# Reading the interface of a minibinder for NtrC

The surface this binder covers on nitrogen regulation protein NtrC, from Labilithrix luteola, centres on a proline-bearing loop, with nonpolar helix side chains beside it and charged residues at the edges. The binder has 70 residues, forming two helices and a long tail.

Target sequence: MLPWEAMASVDSRPLRPALLVVDDDSAVVRFIERALRSDYEVTSCSDAKGAMLAVSQARRPFDVVLCDVNLPGTNGLELVKRLRSTVPSLAHNAVLMTGGGVGLDDAVDDAIARAGGDALRRLDKPFTLDDLRAAVRPRPLSRISNDDAAST

Starting binder: PSEAAEREAYRLLRRLKRARAEARRTGSPAAKEEARRTLARMKRLAREEGFPKGGIPPLPPNENPIPFYQ

In silico complex, binder last:
Amino acid sequence: MLPWEAMASVDSRPLRPALLVVDDDSAVVRFIERALRSDYEVTSCSDAKGAMLAVSQARRPFDVVLCDVNLPGTNGLELVKRLRSTVPSLAHNAVLMTGGGVGLDDAVDDAIARAGGDALRRLDKPFTLDDLRAAVRPRPLSRISNDDAAST
Amino acid sequence: PSEAAEREAYRLLRRLKRARAEARRTGSPAAKEEARRTLARMKRLAREEGFPKGGIPPLPPNENPIPFYQ
């Protein structure tokens, strides 16, 4: 009966947040899709070209991006920077997945520090479902509005 | 994979998270080495028990799959 609730007079419920997943490992992508599809509208792709295409073709802005640091032919950190500057809703909702080499993540650590913590997050592999859900939870944009209100 | 192997994988994951948090907080070489050793043990366990690349079977059943890579 859940489908009738989604289709019938309760269609006024908020849409599931839109999640973009960028990872070339199909097993990781399938896990994330299965884990989150009840709570998110999940779009996935395997590289930077696919990510930019997904953004250009989206019917509404993505609320969260989850991107592997290691992508073929592209630094995932640089891709995330581009996505955040291109899609305003992603300014505070970008997550980098890392392979978990402590000390090998200095560029990621620096980028997180510059972005102000809440704006760019980390998800270390291996992760649990709880880790994943916590990492991709959308954050409101009102923090930017507070600073802008003072200067506007 | 056996129930015992799944419990051991989860125990190692908690240990790994603690070591990473300590290493990031302090820069401790001992914590970095503990994290490296623990991750290596998790990868070995996954190979020995036949866990899928990209995930450990759920603990408890069907709830918390842990994706491994490599």

All structures and binding effects here are computed rather than measured, and could be mistaken. Each variant is compared with the working design, the best so far, which begins as the starting binder.

## L13I and F68Y

Can you tell me whether L13I with F68Y improves or worsens binding to the target?

Prediction: It worsens it greatly. Leu13, in the binder's first helix, rests against target Pro126, which the tail's Phe68 only grazes. The variant cannot be placed reliably on the target. Isoleucine branches closer to the backbone and may fit the proline poorly, though tyrosine's added hydroxyl could also matter.

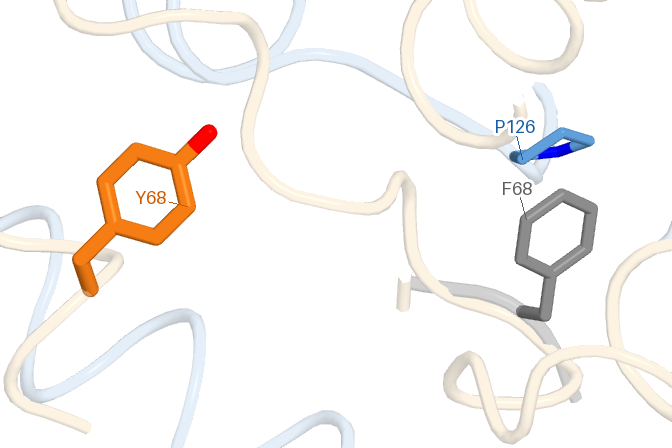
F68Y near target Pro126, overlaid on the earlier pose, with the old side chain gray, the new one orange and target residues blue. Dashes in these pictures mark polar contacts in a single prediction; some don't hold up in repeat predictions, and the text doesn't count them.

## A23Q and L39N

Thinking about A23Q and L39N for the binder. Worth it?

Prediction: Probably not; binding is expected to fall sharply. Binder Ala23 brushes target Val102, and Leu39, in the second helix, lightly touches target Gly99 and Pro126. No dependable complex emerges after the edits. Polar amides may be poor replacements beside these nonpolar neighbours.

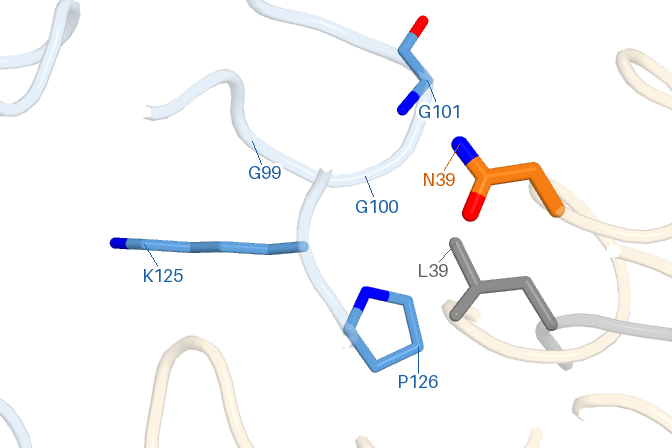
L39N with target Gly99, Gly100 and Pro126.

## L13F and K32D

What happens to binding if we go with L13F and K32D?

Prediction: It gets much weaker. Binder Leu13 lies against target Pro126 and Lys32 against target Val102, but the variant's position is uncertain. Phenylalanine may be the wrong shape for the proline, or short, acidic aspartate may fail to replace lysine's long carbon chain.

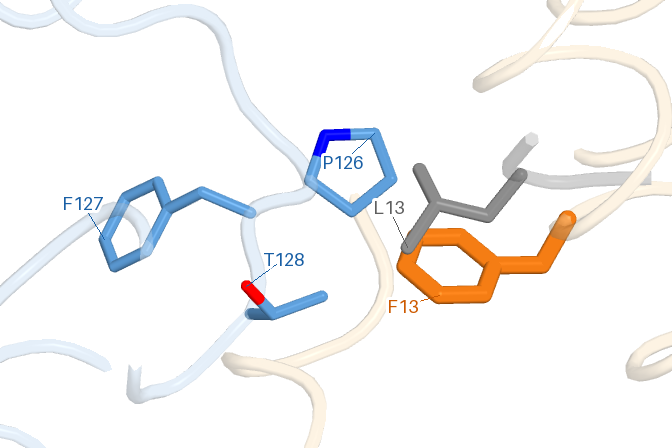
L13F with target Pro126, Phe127 and Thr128.

## R24P and E63L

Can you tell me whether R24P with E63L helps or harms binding?

Prediction: It harms it badly. Binder Arg24 forms a salt bridge with target Asp124 and leans on Arg122 despite their like charges; Glu63 only skims target Leu129. The variant has no trustworthy binding mode. Proline removes the charge and can disrupt a helix, making R24P the likelier cause.

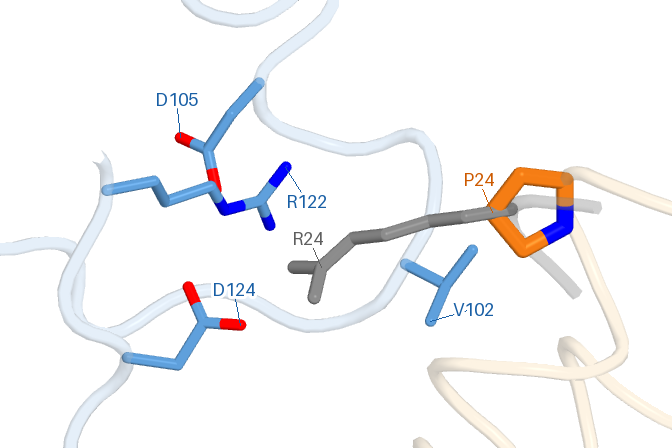
R24P with target Arg122 and Asp124.

## A35L and L39A

Thinking about A35L and L39A. Worth it?

Prediction: Probably not; a large loss is expected. In the binder's second helix, Ala35 just reaches target Val102, and Leu39 just reaches Gly99 and Pro126. The modelled arrangement becomes unreliable. Moving bulk along the helix could crowd one spot and hollow out another, within the binder or at the interface.

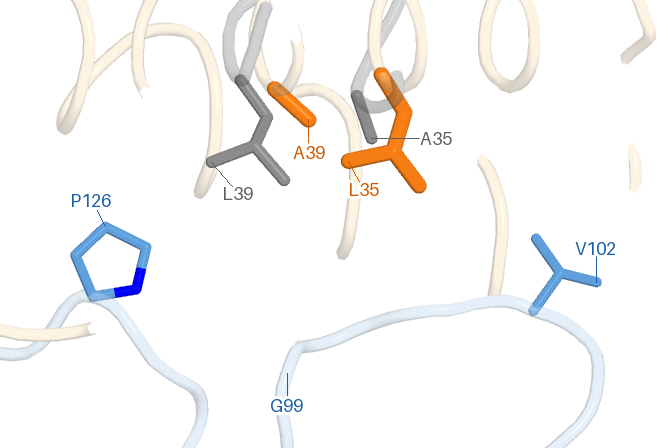
A35L and L39A with target Gly99, Val102 and Pro126.

## R20T and A23M

What happens to binding with R20T and A23M?

Prediction: It weakens severely. Binder Arg20 hydrogen-bonds to the backbone of target Gly100 and Lys125 and lies along Asp124, while Ala23 grazes target Val102. The variant finds no convincing placement. Threonine is probably too short for arginine's bonds, and methionine may need more room than position 23 offers.

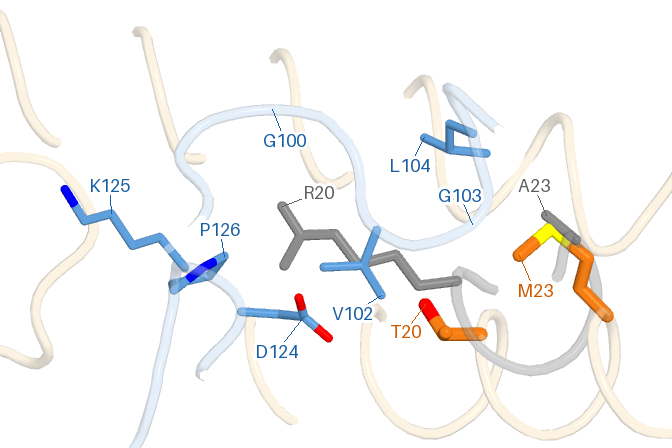
R20T and A23M with target Gly100, Val102, Asp124 and Lys125.

## Y10H and I56T

Can you tell me whether Y10H with I56T improves or worsens binding?

Prediction: It improves it. Binder His10 only brushes target Thr128, as tyrosine did, and neither residue at tail position 56 touches the target consistently. The gains appear elsewhere: binder Leu39 settles against target Pro126, Leu59 meets Phe31, and Asn64 hydrogen-bonds to the backbone of Leu129. The effect seems indirect, and the edited residues' own contacts do not explain it. Both edits enter the working design.

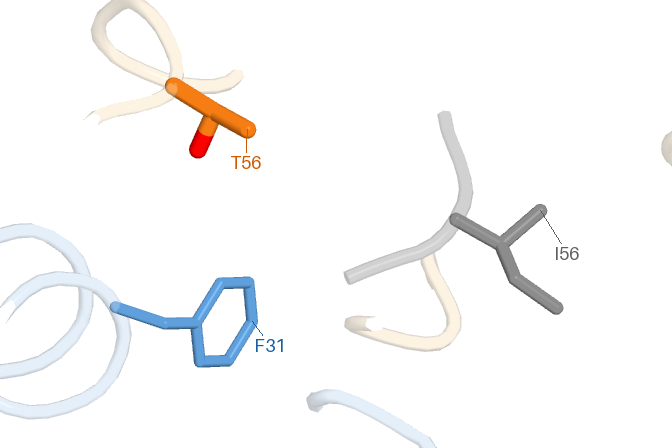
I56T near target Phe31, with the old binder overlaid on the new pose.

## L16K and R24Y

Thinking about L16K and R24Y. Worth it?

Prediction: Probably not; binding should drop steeply. Binder Leu16 presses on target Pro126, and Arg24 pairs with target Asp124. Where the variant sits is unclear. Lysine brings charge to a nonpolar contact and tyrosine cannot form the salt bridge, so either could be responsible.

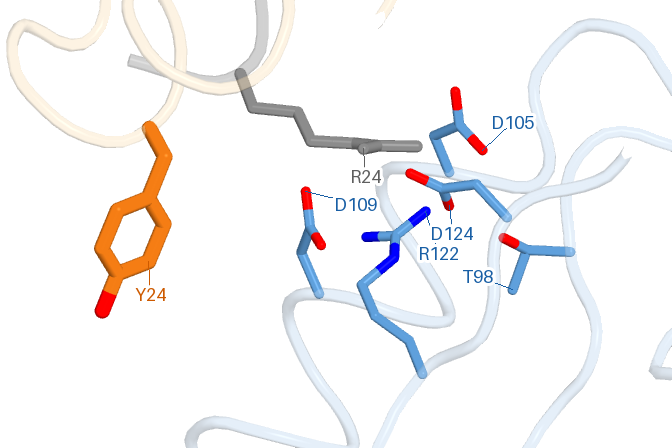
R24Y with target Asp109, Arg122 and Asp124.

## L16E and R24W

What happens to binding if we choose L16E and R24W?

Prediction: It gets far weaker. The same contacts with target Pro126 and Asp124 are at stake, and again no credible complex results. Position 16 may dislike charge of either sign, but both tests also put an aromatic ring at 24, so the effects cannot be separated.

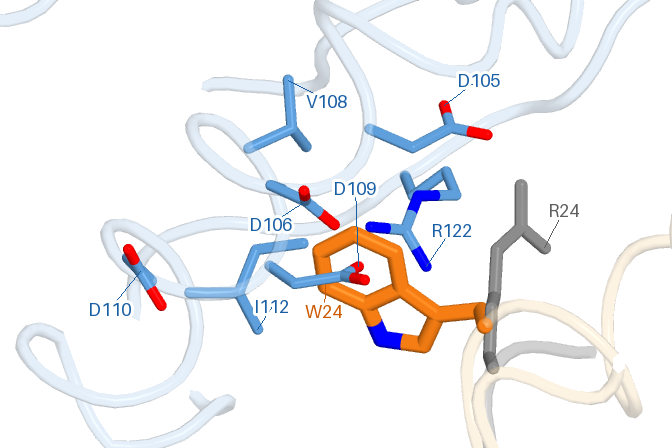
R24W near target Asp105, Asp109 and Arg122, overlaid on the earlier pose.

## K17R and N64R

Can you tell me whether K17R with N64R strengthens or weakens binding?

Prediction: It weakens it greatly. Binder Arg17 keeps lysine's salt bridge to target Asp131. In the tail, Asn64 hydrogen-bonds to target Thr128 and Asp130 and to the backbone of Leu129 and Asp130, whereas Arg64 makes no lasting contact. The binder shifts, losing Leu39 against target Pro126, Leu59 against Phe31, and Pro65's backbone bond to Leu129. This points to the loss of asparagine's compact amide.

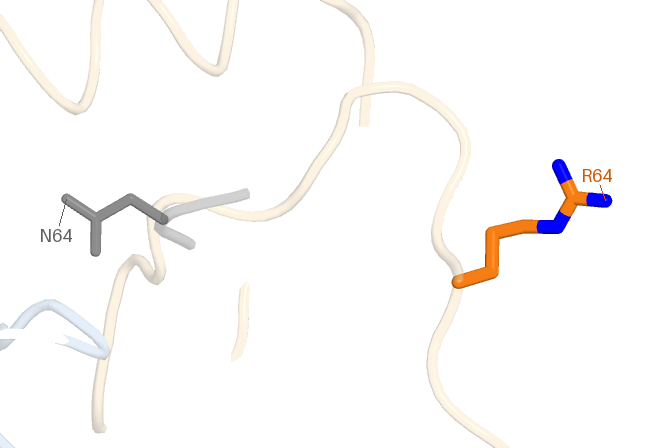
N64R, with the old binder overlaid on the new pose and no target residue close enough to draw.

## N64T and Y69F

Thinking about N64T and Y69F. Worth it?

Prediction: Probably not; binding is expected to fall. Binder Phe69 still lies against target Val28, as tyrosine did, but Thr64 keeps none of asparagine's contacts. Binder Pro65 also lets go of target Leu129, and Leu13 of Pro126. Being small and polar seems insufficient at 64; the amide's geometry probably matters.

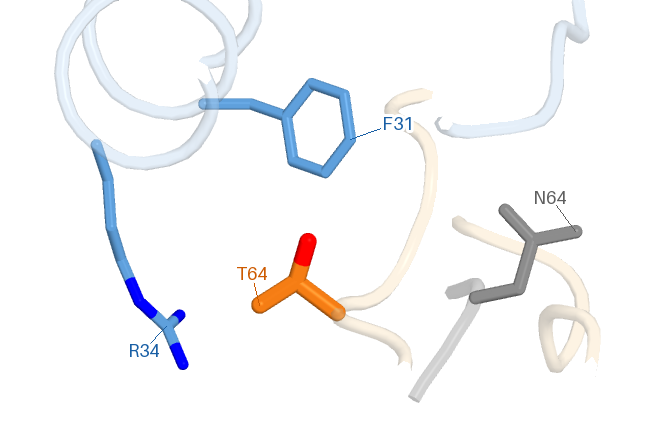
N64T with target Phe31 and Arg34, the old binder overlaid on the new pose.

## M42L and Q70L

What happens to binding with M42L and Q70L?

Prediction: It gets weaker. In the second helix, binder Met42 sits against target Pro126, which the shorter leucine hardly reaches. Terminal Gln70 skims target Asp25, whereas Leu70 rests on Pro126. The binder moves, and Leu59 loses target Phe31 while Asn64 loses its fit against Thr128 and its bond to Leu129. The new contact apparently does not compensate.

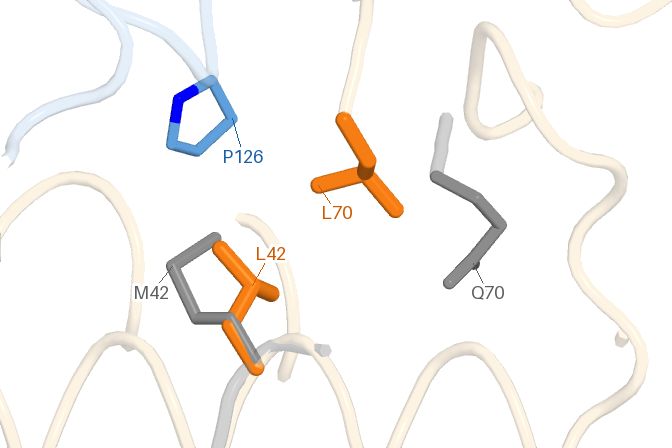
M42L and Q70L around target Pro126, with the old binder overlaid on the new pose.

## R24K and N64F

Can you tell me whether R24K with N64F improves or worsens binding?

Prediction: It worsens it markedly, leaving the binder's placement in doubt. Phenylalanine cannot supply Asn64's side-chain hydrogen bonds to target Thr128 and Asp130. Lysine keeps the charge facing target Asp124 but lacks arginine's broad, flat tip. Since losing Asn64 may suffice, lysine's own effect remains unknown.

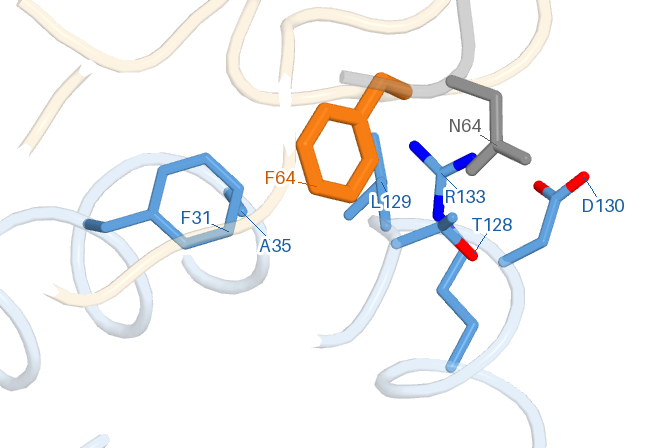
N64F near target Thr128, Leu129 and Asp130, overlaid on the earlier pose.

## P57L and P67V

Thinking about P57L and P67V. Worth it?

Prediction: Probably, yes; a gain is expected. Binder Pro57 has no steady partner, whereas Leu57 lies against target Arg34. Val67 keeps proline's contacts with target Phe31 and Phe127, adds Val28, and forms a backbone-to-backbone hydrogen bond with Phe127. Unlike proline, valine has a backbone NH to donate, which plausibly explains that bond. Either edit may contribute, and both join the working design.

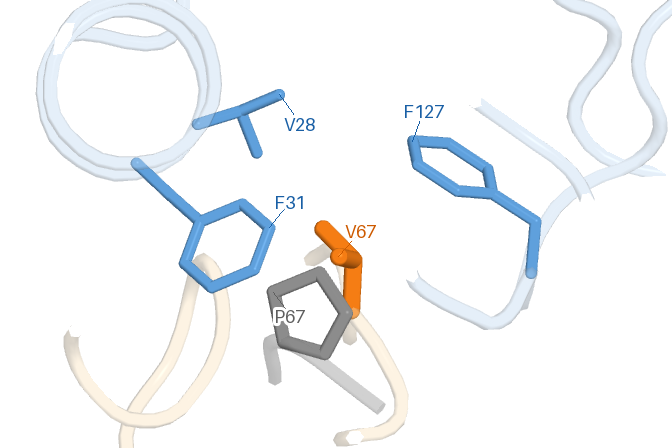
P67V with target Val28, Phe31 and Phe127.

## E6Q and E63G

What happens to binding if we go with E6Q and E63G?

Prediction: It declines. Binder position 6 stays clear of the target, and Gly63 gives up glutamate's faint touch on target Leu129. Binder Arg20 gains a hydrogen bond to the backbone of target Gly99, but Leu57 loses Arg34. Glycine might loosen the tail, though the contacts leave the cause unclear.

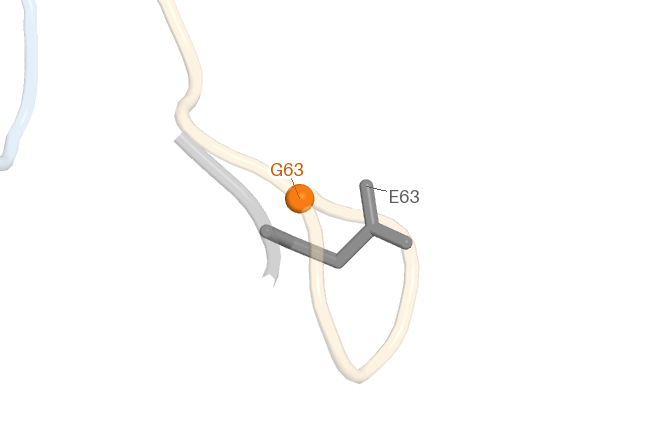
E63G, with no target residue close enough to draw.

## L13V and G55M

Can you tell me whether L13V with G55M helps or harms binding?

Prediction: It harms it greatly. Binder Val13 loses leucine's hold on target Pro126 and only grazes Thr128. Met55 rests on target Phe31, which glycine scarcely reached. Binder Lys32 gains target Leu104 and Phe68 gains Pro126, while Leu57 loses Arg34. The added contacts apparently cannot offset a poorer fit at 13 or a tail deprived of glycine's flexibility.

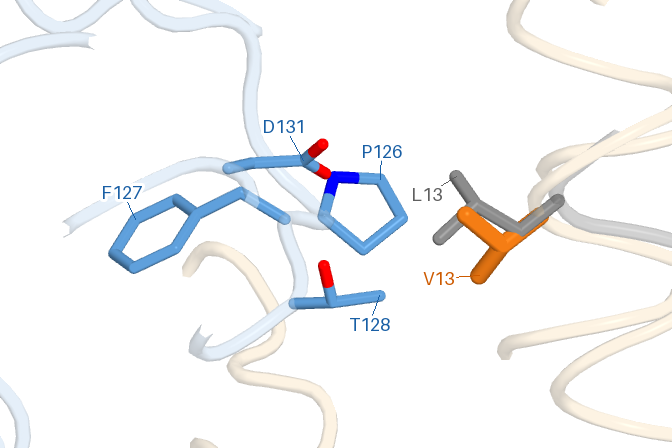
L13V with target Pro126, Phe127, Thr128 and Asp131.

## What this target wants from a binder

The best design carries Y10H, I56T, P57L and P67V. Its modelled interface is confident, and it is predicted to bind far better than the starting binder.

Final binder: PSEAAEREAHRLLRRLKRARAEARRTGSPAAKEEARRTLARMKRLAREEGFPKGGTLPLPPNENPIVFYQ

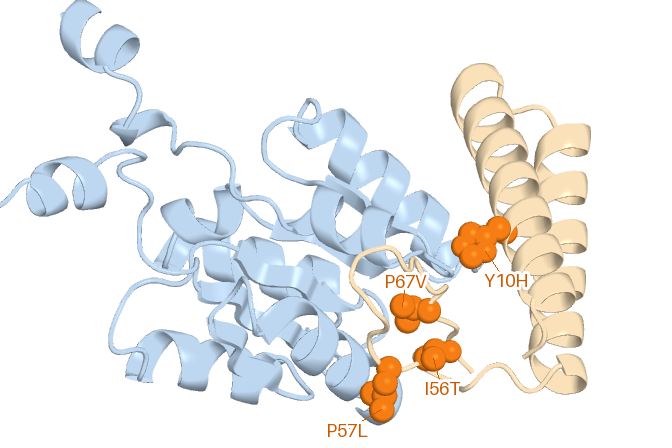
The final complex, with the target pale blue, the binder pale orange and side chains that differ from the start as orange spheres.

Because every edit came in a pair, preferences at single positions are inferences. The predictions favor nonpolar side chains around target Pro126, supplied by binder Leu13, Leu16, Leu39 and Met42. Long, positive side chains suit the edges: Lys17 pairs with target Asp131, Arg20 bonds to the backbone of Lys125, and Arg24 bridges to Asp109 and Asp124.

In the tail, they favor asparagine at 64 for hydrogen bonds to target Thr128, Leu129 and Asp130. Binder Pro65 and Val67 cover target Phe31 and bond through their backbones to Leu129 and Phe127, respectively. Leu57 adds a nonpolar contact with target Arg34, and Tyr69 rests on Val28 while hydrogen-bonding to Asp23.

The predictions argue against reshaping Leu13, charging position 16, shrinking Leu39, enlarging Ala23, or replacing Arg20, Arg24 or Asn64. They also discourage gaining a new contact at the expense of the established ones around target Pro126 and its neighbours.